Q: What chemical problem does this site pose?

A: The target, a putative PIN family toxin component from Candidatus Roizmanbacteria, presents greasy side chains among polar and charged ones, including many lysines. A binder must cover the former without stranding the latter. Structures and outcomes here all come from computation, not from an assay.

Q: The target sequence is: MIKVVLDTNIIVSAIVFGGKPRDIIYLIQEGKVQAFVSSFILYELKEVLTKKFNFNDEKLSEVEDLINKNFVSVSPKDSLKMIKSYPIDNKILEVAVESKADYLITGDKKHILPLKKIRKTKIVLAEEFLLTIKKGRSL

The starting binder, with 92 residues, is: QKKLELSSYSEKEKLQEFEKLMGKIEKLEDKLEKARKKDKKSGGKDKKVKKEIQKIKYELKQPINLSEIYLEEHPPDSEEYKKILFEYREEL

Here is the predicted structure of the unmutated complex.
Amino acid sequence: MIKVVLDTNIIVSAIVFGGKPRDIIYLIQEGKVQAFVSSFILYELKEVLTKKFNFNDEKLSEVEDLINKNFVSVSPKDSLKMIKSYPIDNKILEVAVESKADYLITGDKKHILPLKKIRKTKIVLAEEFLLTIKKGRSL
Amino acid sequence: QKKLELSSYSEKEKLQEFEKLMGKIEKLEDKLEKARKKDKKSGGKDKKVKKEIQKIKYELKQPINLSEIYLEEHPPDSEEYKKILFEYREEL
């Protein structure tokens, strides 16, 4: 089963805007893709939804239920220092390494996407991931 | 039904959220420009201004990222916004 990590903004976009990020959530809910999360990603997700998008407790609970039911939680043991300009971005890379993800799905074109990969994990946009899955499965 | 258990935003609500993100970006970019002028006036030697610049860049990162993701899903009228956000992203 294909293993993925979604950065926080991909999850936020899936919830608020829909589109290709939401299509990836559907694949996860259908059990076609195995997704991983950390307490850092969940904390950041809740902070963004509350502070930027004014989610109330009921909406936040729905999001937490989605994550808890469909994502595997991991706790990265090792720190990474791959991104020097924004050290907090290494937290997402740590999840990908700990989970041995095949893909890290990100919208960060400035600092994360240009890395192209971290160990065995390929770093891609949501659209690139979906195209890859479509080609890898005989249509 | 089965696929979507999340609350759904209407297209109007999505546009409102995007407009809020762009408004936040524009305010932060104005602050960044002012901070860069202070930095230049000090010859790059004011550590307080340097920290202010880094803080503003950090605060810009998320709304720029979210706005770019939104625009990929809402094309043809988006090209001017994409160009502006590309320029802002490249300064991070």

The first round mutates the binder with K14M, K57Y and E68W. K14 lies against target F17 and hydrogen-bonds to its backbone, while K57 and E68 graze target Y86 and K109. Does this make a weaker binder?

A: Yes, a far weaker one is predicted, with no reliable bound arrangement. Methionine cannot make lysine's side-chain hydrogen bond, but either new aromatic could also be responsible.

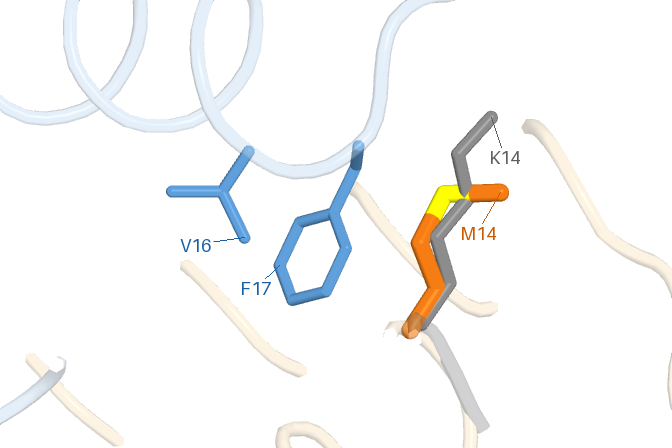
K14M beside target V16 and F17, with the old side chain gray, the new one orange and target residues blue. Dashes in these pictures mark polar contacts in a single prediction; a bond that most other predictions lack is treated as absent in the text.

Q: Next are E5D and R89H. Loop residue E5 has no lasting contact; R89, in helix 3, leans on target K109 and K110 despite their like charge. Would these hurt binding?

A: Yes, they are predicted to hurt badly, leaving the placement uncertain. Histidine may lack arginine's reach, though E5D cannot be excluded.

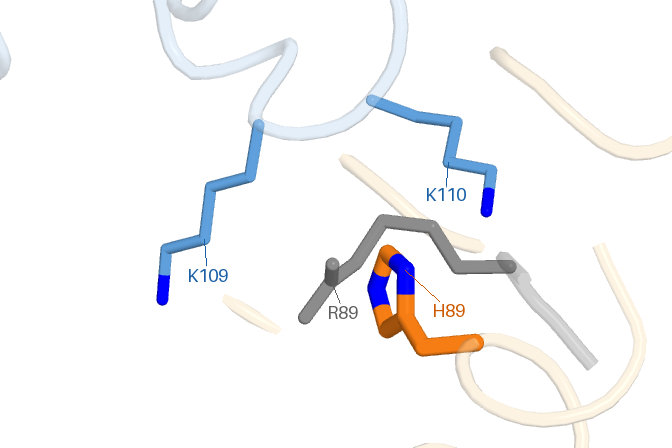
R89H with target K109 and K110.

Q: Evaluate K14D with E90Q. K14 holds target F17, and E90 makes a salt bridge and a backbone hydrogen bond with target K110.

A: This probably underperforms the best design so far by a wide margin. No dependable complex emerges. Reversing one charge and neutralizing another plausibly disrupts both sites.

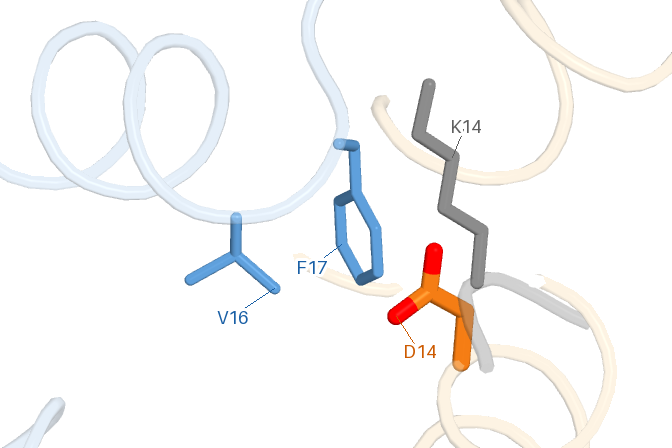
K14D near target V16 and F17.

Q: Could E5Q and L66F weaken the interaction? E5 is free, while the binder's L66, in helix 2, nestles against target N9, V12 and F53.

A: Yes, they likely weaken it greatly. Q5 skims target E62. F66 keeps leucine's partners and adds V48, but binder K61 and I69 lose contacts as I69 and Q62 find others. The ring may be too bulky, nudging the helix.

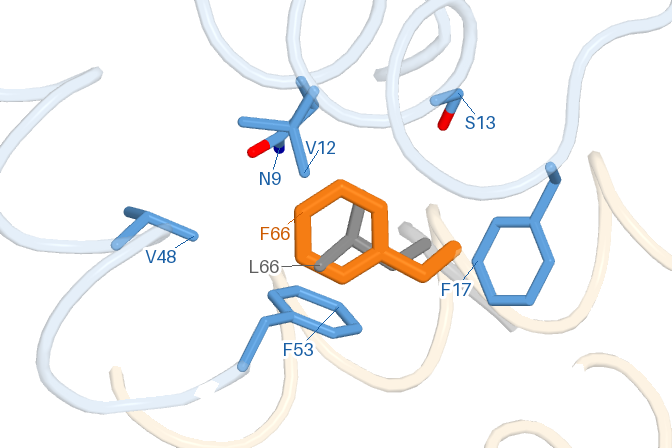
L66F among target N9, V12, S13, F17, V48 and F53.

Q: Would E5R and E17V make the binder better? E5 has no regular partner, and E17, in helix 1, rests against target F17 and F53.

A: Probably not; it looks far worse, with no trustworthy docking. Valine is shorter and less suited to a helix. However, every mutation of E5 has accompanied a large predicted loss, so that position may matter for reasons the contacts don't show.

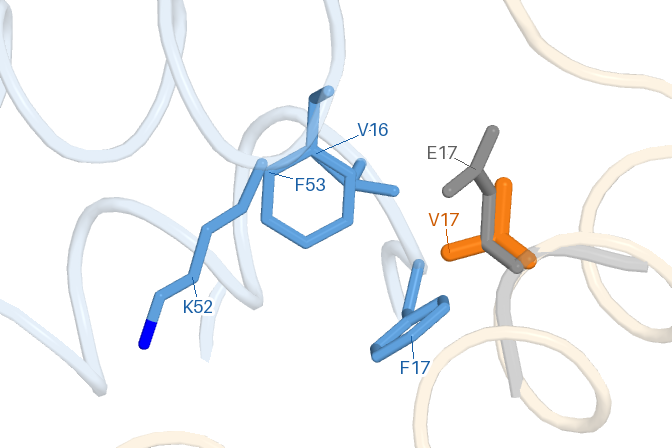
E17V facing target V16, F17, K52 and F53.

Q: Now S7G, I69L and E73D. Loop residue S7 brushes target I15, R22 and K59. In helix 2, I69 meets target N9, S13 and G107, while E73 touches G19 and binds K20 through a salt bridge and a backbone hydrogen bond. Is this binder weaker?

A: Not weaker; it is predicted to be stronger, and becomes the best design so far. L69 trades target G107 for I10, D73 keeps the K20 salt bridge, and G7 stays peripheral. Leucine's branching may fit the hydrophobic I10 better, though the credit cannot be divided.

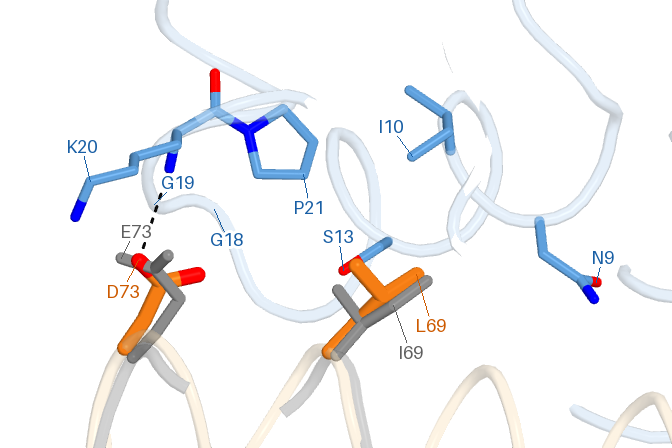
I69L and E73D with target N9, I10, S13, G18, G19, K20 and P21.

Q: Would E59D and P63N hurt? Both sit in helix 2, and neither old residue consistently touches the target.

A: No, they should help, actually, and both carry forward. D59 forms a salt bridge with target K52, which N63 just reaches. Binder Y58 and Q62 gain hydrogen bonds to target E44, although Q62 leaves N9 and V48. The new charge pair may help, as may relieving the helix of a proline.

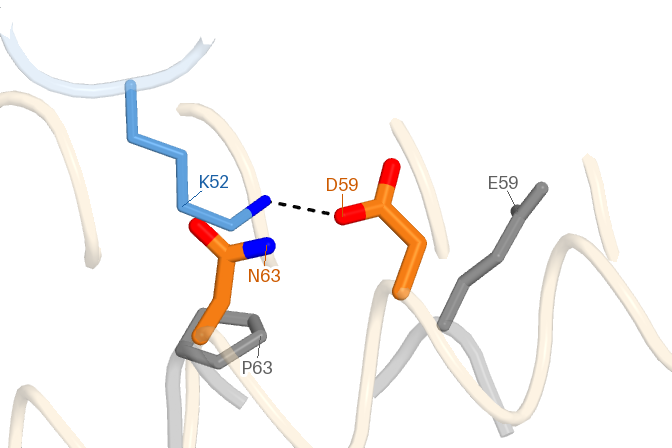
E59D and P63N beside target K52.

Q: Evaluate K14N, E17A and E72R. K14 and E17 flank target F17, E17 also meets F53, and E72 pairs with target K109.

A: The combination probably falls far below the best design so far. N14 and A17 retain the same partners, so contacts explain little there. R72 reaches target E127 but puts positive charge beside K109, and binder E90 loses its K110 salt bridge. Disturbing that lysine patch is one possible cause.

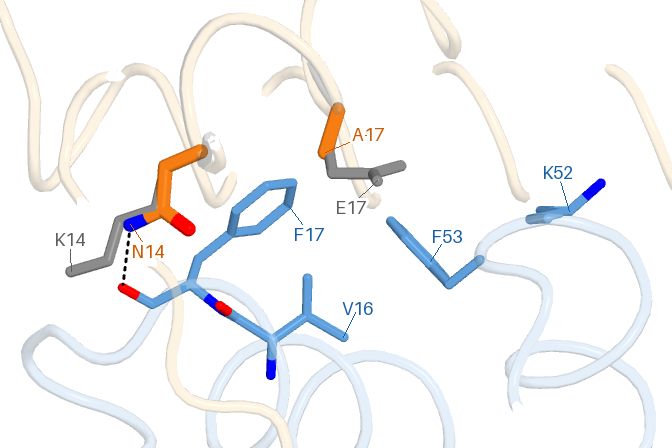
E17A and K14N with target V16, F17, K52 and F53.

Q: Could L66V and L92I weaken the interaction? Binder L66 contacts target N9, V12 and F53; the terminal L92 hydrogen-bonds through its backbone to target Y86.

A: Yes, they likely weaken it, and are dropped. I92 preserves that bond, while V66 exchanges target F53 for F17. Valine may be too small to fill the space that phenylalanine seemed to crowd.

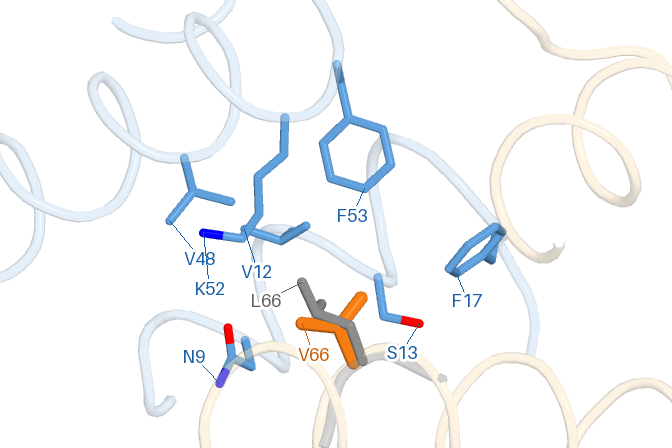
L66V among target N9, V12, S13, F17, V48, K52 and F53.

Q: Would K3A and E91D improve things? K3, in the opening loop, now has no persistent contact, and E91 only grazes target K110.

A: Probably not; the prediction looks unchanged, so neither is kept. A3 stays unengaged and D91 marginal, suggesting tolerant positions. Binder E90 loses its K110 salt bridge here too, so that loss alone need not be costly.

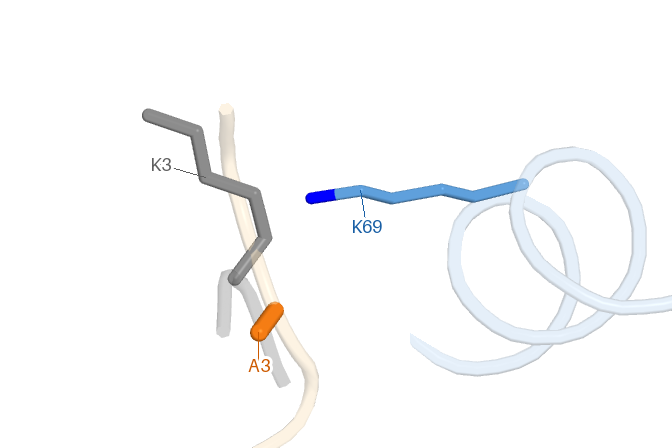
K3A with target K69.

Q: Do K55A and Q62T make a weaker binder? In helix 2, K55 has no lasting partner and Q62 hydrogen-bonds to target E44.

A: No, a stronger one is expected, and it becomes the best design so far. T62 gives up E44 to settle against target V48 and K52, and binder Q54 gains a hydrogen bond to the target S85 backbone. Compact threonine may suit that surface, while A55, still untouched by the target, may steady the helix.

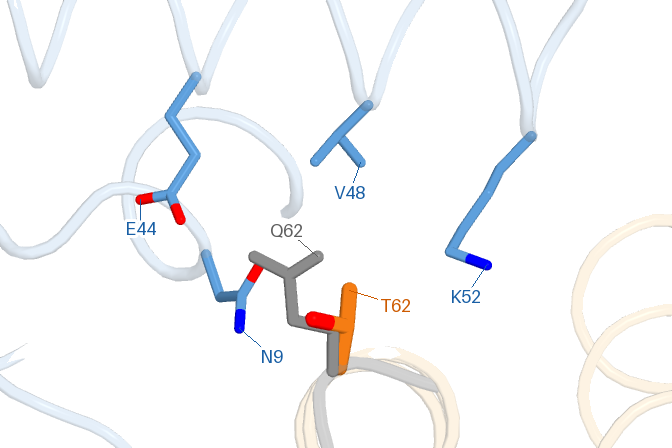
Q62T with target N9, E44, V48 and K52.

Q: Would D59S, E72R and E90D hurt? The old residues form salt bridges with target K52, K109 and K110, respectively.

A: Yes, they are predicted to hurt. S59 manages only a hydrogen bond, and D90 hardly reaches K110. R72 finds target L125 and E127 but again sits near K109. Binder Y58 also leaves target Y86 and I88. Giving up these charge pairs together probably contributes.

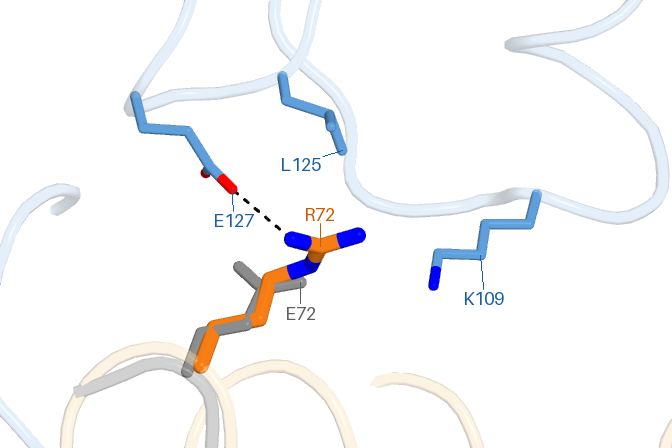
E72R with target K109, L125 and E127.

Q: Evaluate K2H and H74N, both in loops. K2 is unengaged, and H74 brushes target F17.

A: This probably matches the best design so far, which stays. H2 skims target Q29 and N74 still brushes F17; such glancing contacts seem to matter little.

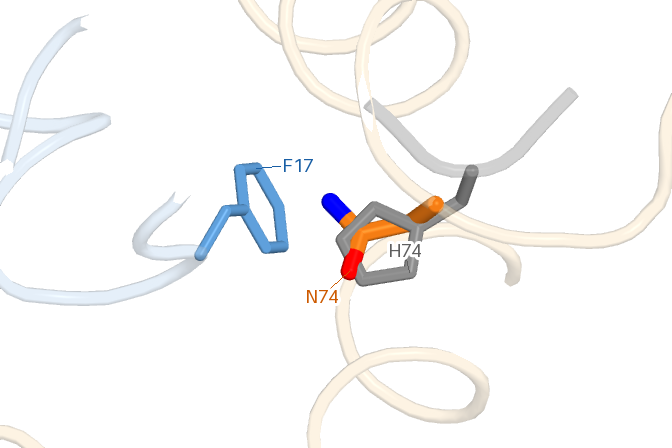
H74N near target F17.

Q: Could Y58Q and L69S weaken the interaction? Y58 hydrogen-bonds to target E44 and D89 while lying against Y86 and I88. L69 covers target N9, I10 and S13.

A: Yes, they likely weaken it. Q58 makes only faint contacts, S69 offers just a hydrogen bond to target S13, and binder D73 lets go of target G19 and K20. Small or flexible polar groups apparently replace this nonpolar coverage poorly.

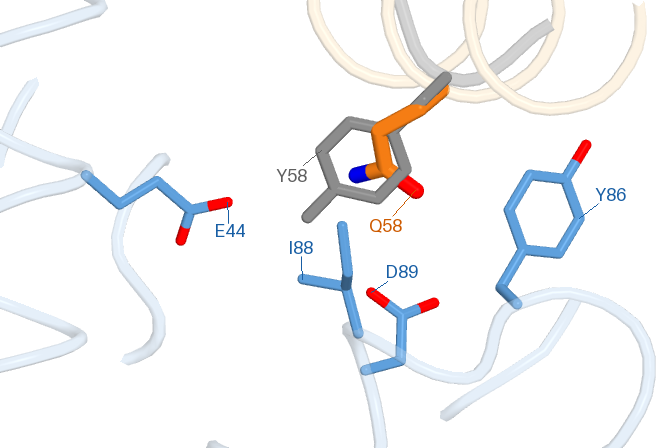
Y58Q with target E44, Y86, I88 and D89.

Q: Would Y58M, K61V and Y70W make the binder better? Y58 has those same partners, K61 lies along target Y86 and forms salt bridges with D89 and D108, and Y70 touches target F17.

A: Probably not; it looks far worse. W70 still meets target F17, M58 meets Y86 and I88, and V61 meets Y86. But the bonds to target E44, D89 and D108 disappear, suggesting that greasy contact alone cannot satisfy this acidic region.

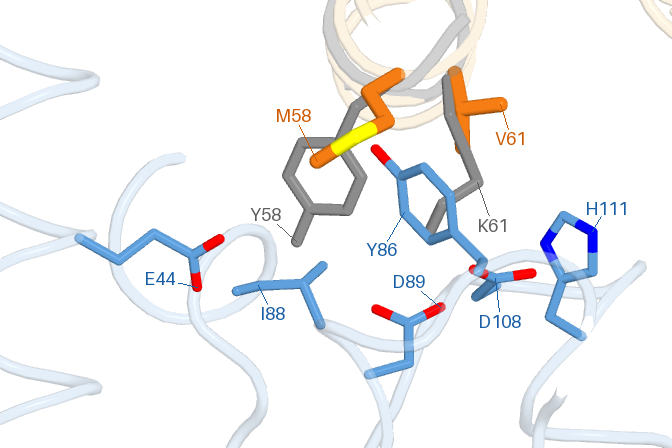
Y58M and K61V with target E44, Y86, I88, D89, D108 and H111.

Q: Do K51A in helix 2 and F86K in helix 3 make a weaker binder? Neither old residue regularly contacts the target.

A: Not weaker, just equivalent in the prediction, and they are not retained. The replacements also stay clear of the target, which probably explains the tolerance.

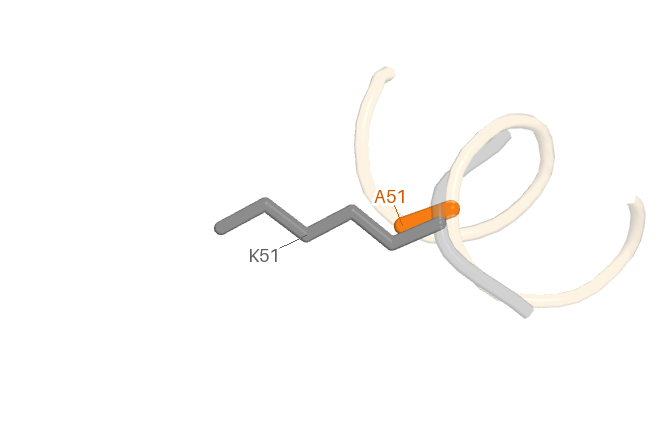
K51A, with no target residue close enough to draw.

Q: Would L66I and E72D hurt? Binder L66 sits against target N9, V12 and F53, and E72 pairs with target K109.

A: No, likely no real effect, so the best design so far stands. I66 keeps leucine's partners and adds F17, while D72 preserves the salt bridge. Conserving size at one position and charge at the other seems sufficient.

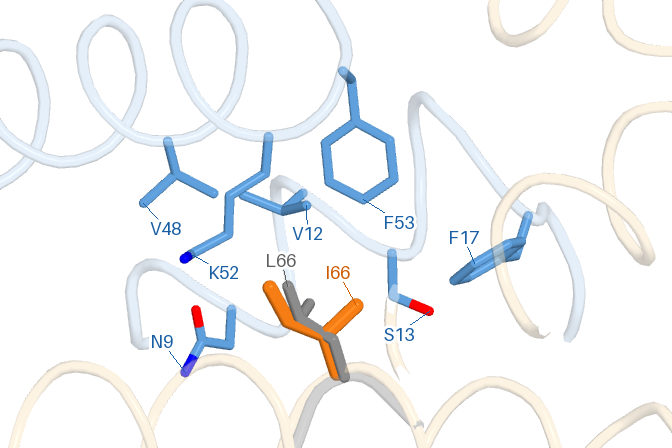
L66I among target N9, V12, S13, F17, V48, K52 and F53.

Q: Which design is best overall?

A: The one carrying S7G, K55A, E59D, Q62T, P63N, I69L and E73D. It is predicted to bind far better than the start, with a confidently modelled interface.

Its sequence is: QKKLELGSYSEKEKLQEFEKLMGKIEKLEDKLEKARKKDKKSGGKDKKVKKEIQAIKYDLKTNINLSELYLEDHPPDSEEYKKILFEYREEL

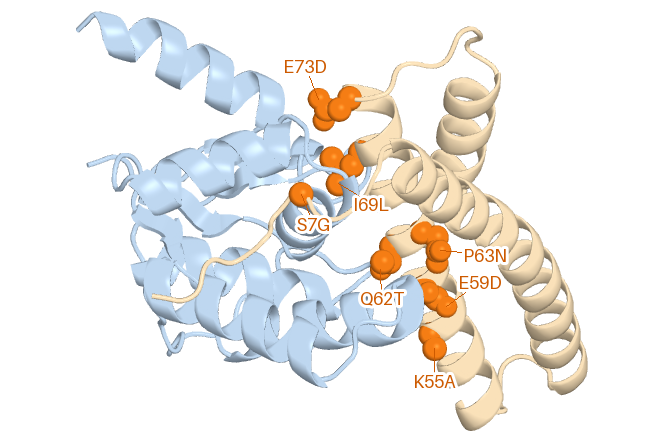
The whole final complex, with the target pale blue, the binder pale orange and side chains that differ from the start as orange spheres.

Q: What does this target want from a binder?

A: The predictions favor a helix 2 that combines fitted packing with matched charges. They favor leucine or isoleucine at binder position 66 against target V12 and F53, leucine at 69 against I10, and threonine at 62 against V48. Tyrosine at 58 and lysine at 61 cover target Y86 while bonding to the nearby acids. Acidic residues at 59, 72, 73 and 90 answer target K52, K109, K20 and K110. Binder K14, E17, L21 and Y70 surround target F17.

The predictions disfavor phenylalanine or valine at 66, serine at 69, arginine at 72, and stripping the polar groups from 58 and 61. Replacing binder E5, K14, E17 or R89 also looks risky. Because mutations always come in groups, each preference remains an inference.